The target was the cytochrome oxidase subunit II copper A binding domain-containing protein, from bacteria.

Target sequence: MSKDPNATLKQEDTKVVRTGNKVEIWMTVIRSHFYPEQVKVKKGDHVIWHLTSLERARDATHGFALSGYNINLSIEPGKTETIEFDATQAGTYTYFCTEFCSALHLEMLGYFLVEP

Starting minibinder sequence: SERERAVRQLVLHLEHQAFLVRNAGGDPRAVRRFRAFARRFERARRSKRGVVRLLRELRRYLGRVRVTGANARYVKRMLQKYVREFLRWLAQN

This is the structural model for those sequences.
């Protein structure tokens, strides 16, 4: 019995899991909202960030940009995009949607907190 | 208001654009221009006419500015799309 290799994450919509210095984030994007809206890590952590769009409409593309890091991508409906980077700078950073339509429903942003 | 929220998101977008240009070693004048637009939008956010004027000015600038770096060019295309859609929405609302 084989598992579907393309299965959408079927657990909770969101979670943050630490294993040593590795922090894995499962984040959902739906109705122009990021869940969770805040993620905390430590300086030097290796971050693996999975962004899953729960949108079903073909024209409901969302964006993700993380200010202060060299990170930007698009997330198509029903797809998961994964980014991987080291949190090398302490501070408070904003992630936000780069698509206009999302701004009209909710302020679509969240905070990435990197403790010293 | 919806306009003020869209302006706030645009400000974040402009600051991210400036960061990407700087990160790629791009033209410091472009970095300064994107940051200046962000400040001007913040100041004008409560004025529909002011926001429309700035959006048109930004659209013109985006049409002529060349940015260094694949990420900066990608985000510039997204910013152009954002400005186009925001102007369309303002014309209808």
């Amino acid at each position: 019995m084989s598992k579907d290799p393309n299965a959408t994450l079927k657990q909770e919509d969101t979670k943050v899991v630490r294993t040593g210095n590795k922090v894995e984030i499962w984040m959902t994007v739906i109705r122009s909202h990021f869940y969770p809206e805040q993620v905390k890590v430590k300086k030097g952590d290796h971050v693996i960030w999975h962004l899953t769009s729960l949108e079903r409409a073909r024209d409901a593309t969302h964006g993700f940009a993380l200010s202060g890091y060299n990170i930007n991508l698009s997330i198509e409906p029903g797809k998961t995009e994964t980014i991987e980077f080291d949190a090398t700078q302490a501070g408070t950073y904003t992630y936000f949607c780069t698509e206009f339509c999302s701004a009209l429903h909710l302020e679509m942003l969240g905070y990435f907190l990197v403790e010293p | 208001s919806e306009r003020e929220r869209a302006v706030r998101q645009l400000v974040l977008h402009l600051e991210h654009q400036a960061f990407l240009v700087r990160n790629a070693g791009g033209d410091p004048r472009a970095v300064r221009r994107f940051r200046a637009f962000a400040r001007r939008f913040e100041r004008a956010r409560r004025s529909k006419r002011g926001v429309v004027r700035l959006l048109r000015e930004l659209r013109r600038y985006l049409g002529r500015v060349r940015v260094t770096g694949a990420n900066a060019r990608y985000v510039k295309r997204m910013l152009q799309k954002y400005v186009r859609e925001f102007l369309r929405w303002l014309a209808q609302n």

All structures and changes in binding described here were computed predictions, not measurements.

With R8G, F19V and E85Y in place in the first trial, the binder was predicted to bind far worse. Its R8 had formed a salt bridge with target E107, F19 had rested against target G68 and Y69, and E85 against target F100. No reliable pose emerged, and the loss could not be assigned to any one mutation.

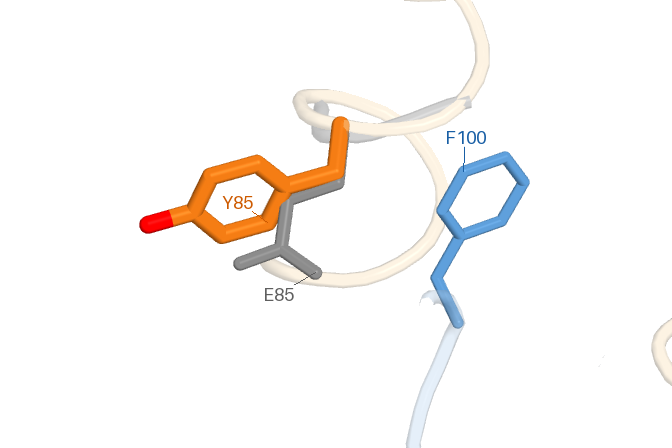
E85Y near target F100, overlaid on the earlier pose, with the old side chain gray, the new one orange and target residues blue. Each close-up shows one of several predicted models, with close polar atoms joined by dashes; the text goes by what most predictions agree on, which may be fewer bonds.

Carrying L20Y, the binder was severely impaired in predicted binding relative to the best design so far, still the starting sequence. Its L20 had packed against target N70. The variant could not be placed with confidence, perhaps because this loop left too little room for an aromatic ring.

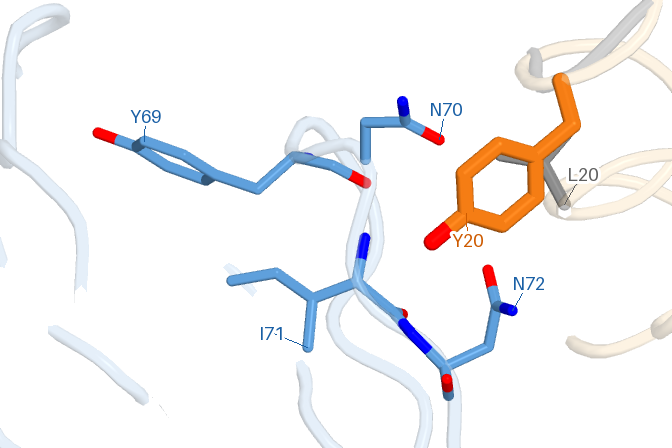
L20Y overlaid on the earlier pose, with target Y69, N70, I71 and N72.

The pair R8V and Y82R was predicted to reduce affinity sharply. It removed the salt bridge to target E107 and the ring lying against target E99 and F100. Either loss may have mattered, but the model gave no dependable arrangement to inspect.

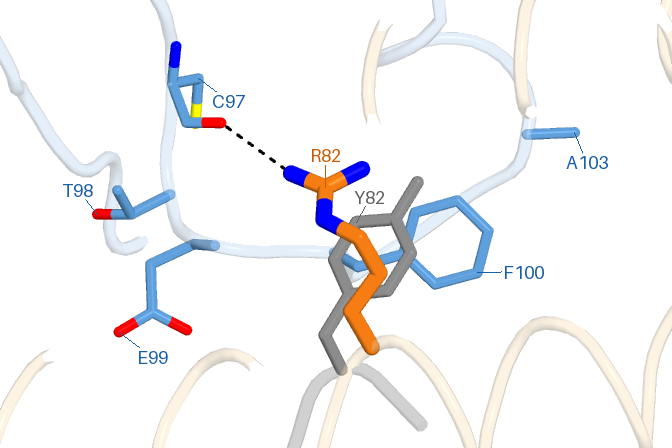
Y82R beside target T98, E99 and F100.

With V75L, the binder was expected to bind better, and this became the best design so far. Leucine, like valine, packed against target N72, and its longer reach may have filled the space more snugly. Binder N71 gained a hydrogen bond to the backbone of target N70, while binder H16 lost one to target N72 and binder Y74 lost one to the backbone of target S74.

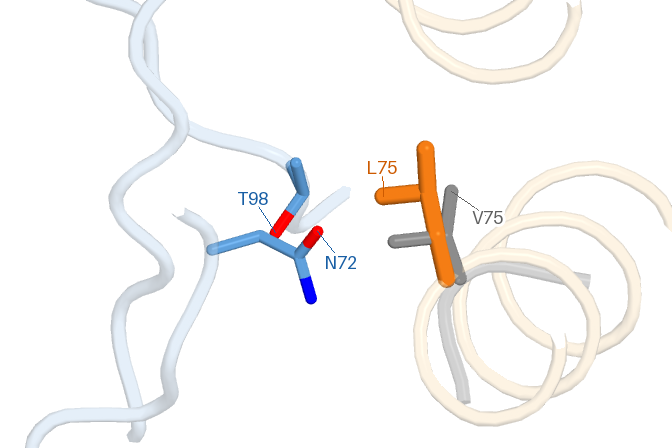
V75L beside target N72 and T98.

Carrying E2M, M78Q and K81R, the binder was impaired in modelled binding. Its M2 reached target A103, L104 and L106, where glutamate had only grazed L104. Q78 exchanged packing against target E99 for hydrogen bonds to target N72 and T98, and R81 kept the salt bridge to E99. These apparently favorable contacts did not explain the decline.

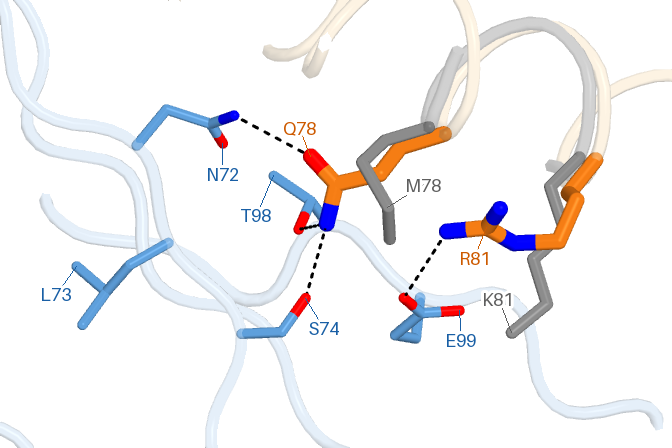
M78Q and K81R with target N72, T98 and E99.

R5K was predicted to be roughly affinity-neutral and was not kept. Lysine still lay against target L106 and E107 but lacked the arginine's hydrogen bond to the backbone of target L104, and binder W89 lost contact with L104. Neither interaction appeared essential.

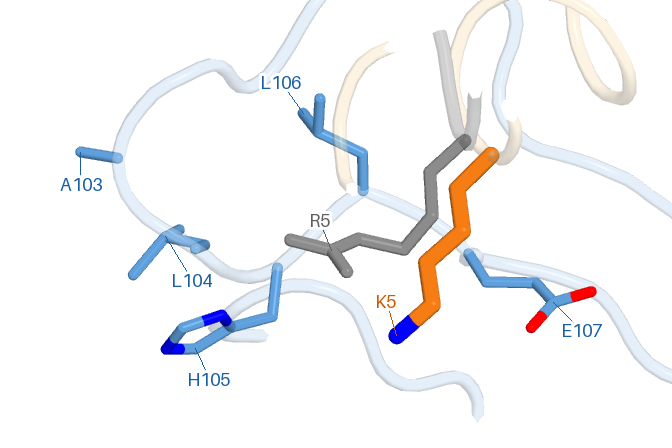
R5K beside target L104, L106 and E107.

With Y74F and E85D in place, the binder was expected to bind far worse, and no trustworthy pose was found. The first mutation removed the hydroxyl from a tyrosine that had packed against target L73 and hydrogen-bonded to target S74. The second shortened a side chain touching target F100 while keeping a negative charge near target E99. Their effects could not be separated.

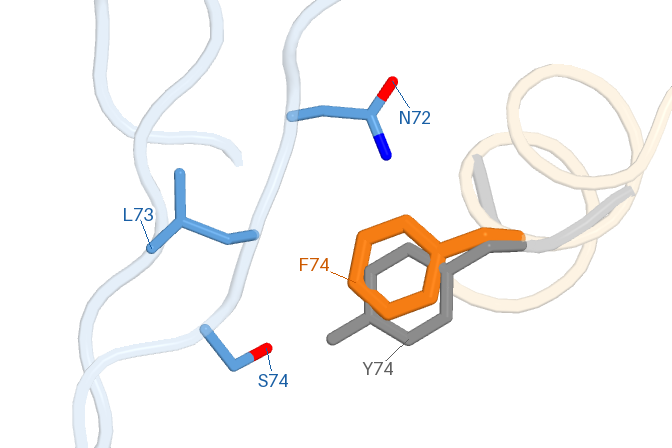
Y74F overlaid on the earlier pose, with target N72, L73 and S74.

Carrying R8E and Y82L, the binder was greatly impaired in predicted binding, with its placement uncertain. Glutamate replaced the partner of target E107 with a like charge, and leucine removed the aromatic ring against target E99 and F100. Both binder positions had now changed together twice with large losses, leaving it unclear which mattered more.

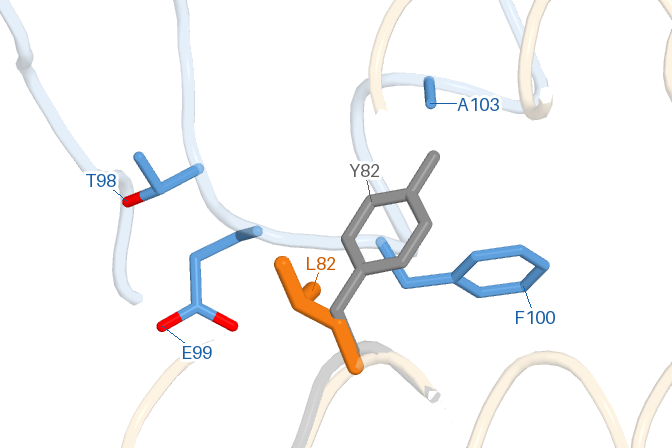
Y82L overlaid on the earlier pose, with target E99, F100 and A103.

H16K was computed to be strongly affinity-reducing and gave no credible pose. Binder H16 had packed against target A65 and F96 while hydrogen-bonding to the backbone of target I71. A flexible, charged lysine probably could not supply both flat packing and a well-placed polar group against this partly hydrophobic surface.

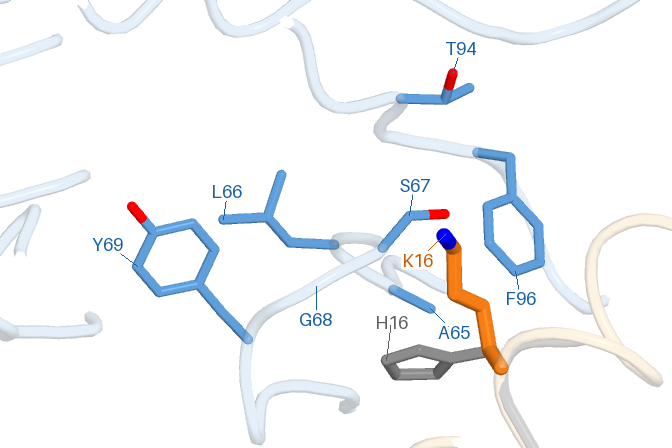
H16K overlaid on the earlier pose, with target A65, G68, Y69 and F96.

With E42R, Y74L and M78Q, the binder was predicted to bind better, and all three were carried forward. Binder position 42 made no lasting target contact with either side chain. L74 gave up the hydrogen bond to target S74 but packed against target N72 as well as L73. Q78 left target E99 and hydrogen-bonded to target N72, S74 and T98, a polar cluster suited to an amide that can both donate and accept. Binder N23 also reached target N70, and the backbone of binder N71 bonded to target N72. The mutations at 74 and 78 plausibly complemented each other, although neither was tested alone.

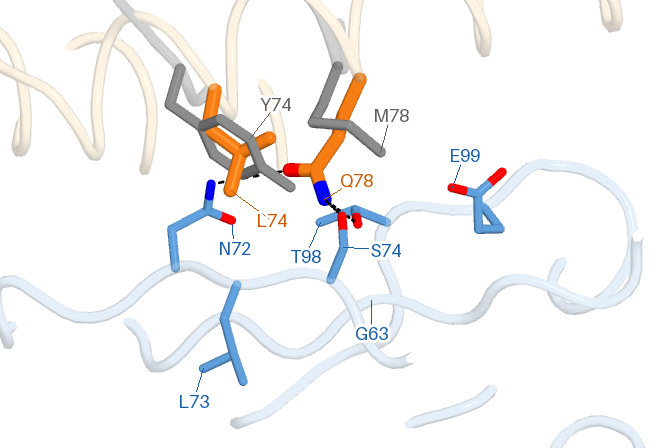
M78Q and Y74L with target N72, L73, S74 and T98.

Carrying Q9M and K81R, the binder was improved in modelled binding and became the best design so far. Its Q9 had hydrogen-bonded to the backbone of target C97 and M108 and touched target A103, whereas M9 packed against target F96 and E107. R81 preserved the salt bridge to target E99. Nonpolar contact with F96 may have outweighed the lost bonds, but arginine could also have contributed. Since M78Q and K81R had now both appeared in improved designs, E2M became the likeliest cause of the decline in the fifth trial.

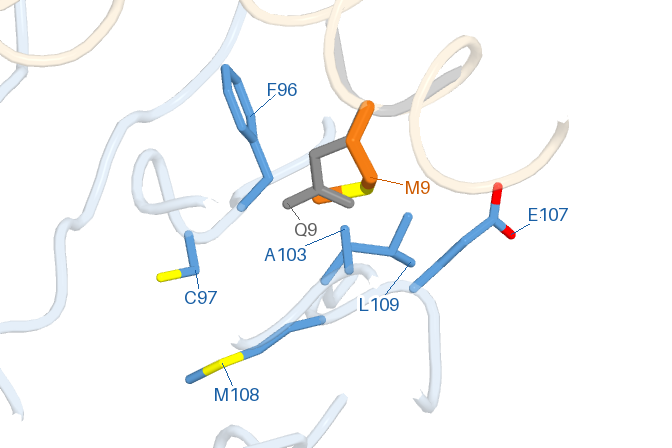
Q9M with target F96, C97, E107 and M108.

Y82W was predicted to leave affinity about unchanged and was not adopted. Tryptophan retained the packing against target E99 and F100 but lost that against A103. A different aromatic ring thus seemed acceptable here, with no benefit from extra size.

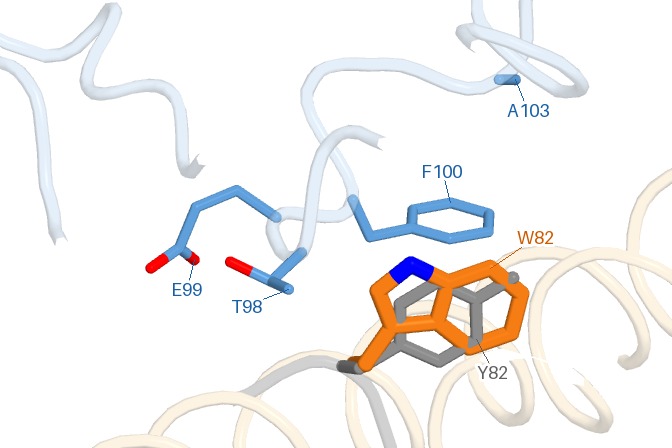
Y82W beside target E99, F100 and A103.

With E2Y, R8F and L74F in place, the binder was expected to bind worse. Its Y2 packed against target A103 and L106, F8 traded the salt bridge with target E107 for contact with target L109, and F74 shifted from target N72 toward S74. Several binder residues gained contact with L106, but M9 lost target E107, F86 lost target F100, and N71 lost its backbone bond to target N72. The added rings may have disturbed the existing fit.

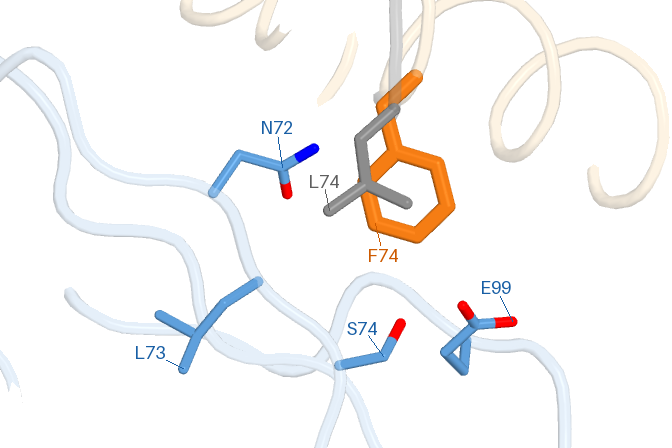
L74F beside target N72, L73 and S74.

Carrying A6V and F19Q, the binder was impaired in predicted binding. Its V6 packed against target F100, which alanine had only brushed. Q19 hydrogen-bonded to the backbone of target G68 and Y69 but lost the packing against Y69, and binder N71 lost a hydrogen bond to target N70. The new bonds may have been a poor substitute for the ring, although valine could also have been responsible.

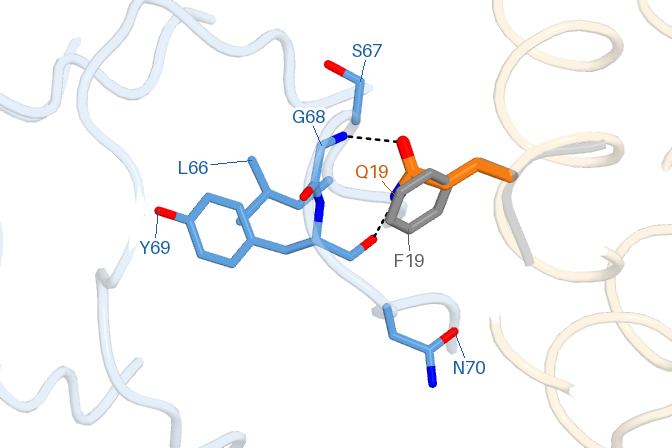
F19Q beside target G68, Y69 and N70.

H13N with E85I was computed to be approximately affinity-neutral, and neither was retained. Binder N13 kept the packing against target F96 and T98, moving its hydrogen bond from the backbone of T98 to that of C97. I85 touched target F100 as glutamate had, suggesting that the charge was dispensable. Binder M9 shifted from target F96 to M108, and Q78 lost its bond to target S74.

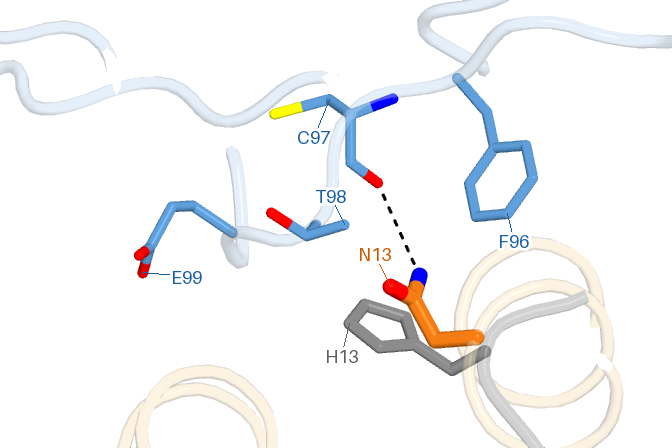
H13N with target F96, C97 and T98.

With R5N, the binder was predicted to bind about the same, and arginine stayed. Asparagine maintained contact with target E107 and added L106, again suggesting a tolerant binder position.

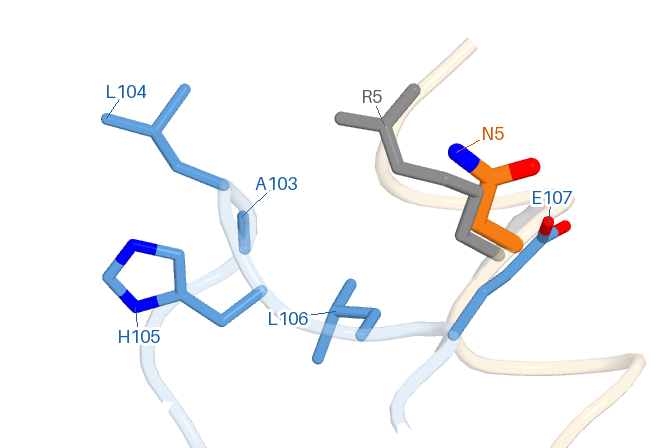
R5N beside target L106 and E107.

The best design overall was therefore that of the eleventh trial, combining Q9M, E42R, Y74L, V75L, M78Q and K81R. It had a confidently modelled interface and was predicted to bind far better than the start.

Final sequence: SERERAVRMLVLHLEHQAFLVRNAGGDPRAVRRFRAFARRFRRARRSKRGVVRLLRELRRYLGRVRVTGANARLLKRQLQRYVREFLRWLAQN

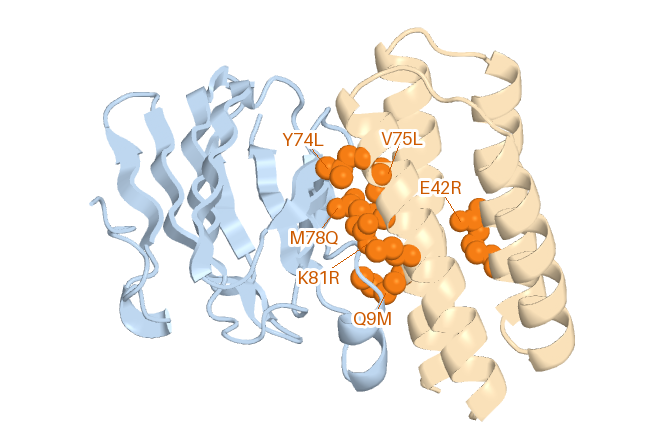
The final complex, with the target pale blue, the binder pale orange and side chains differing from the start shown as orange spheres.

Against this target, the predictions favored an interface carried by the binder's first and fourth helices. On the first, methionine at 9, leucine at 12 and histidines at 13 and 16 covered target F96, while phenylalanine at 19 and leucine at 20 met the target's G68 to N70 loop. On the fourth, leucines at 74 and 75 packed around target N72, asparagine at 71 and glutamine at 78 supplied hydrogen bonds, and aromatic residues at 82, 86 and 89 covered target F100. Positive side chains at binder positions 8 and 81 paired with target E107 and E99, respectively, and position 5 tolerated other polar residues.

The clearest substitutions to avoid in the binder were lysine at 16 and tyrosine at 20, each predicted to be very damaging alone. Evidence from combined mutations also argued, less firmly, against removing R8, losing the rings at 19 or 82, or placing large hydrophobic residues at 2 or phenylalanine at 74.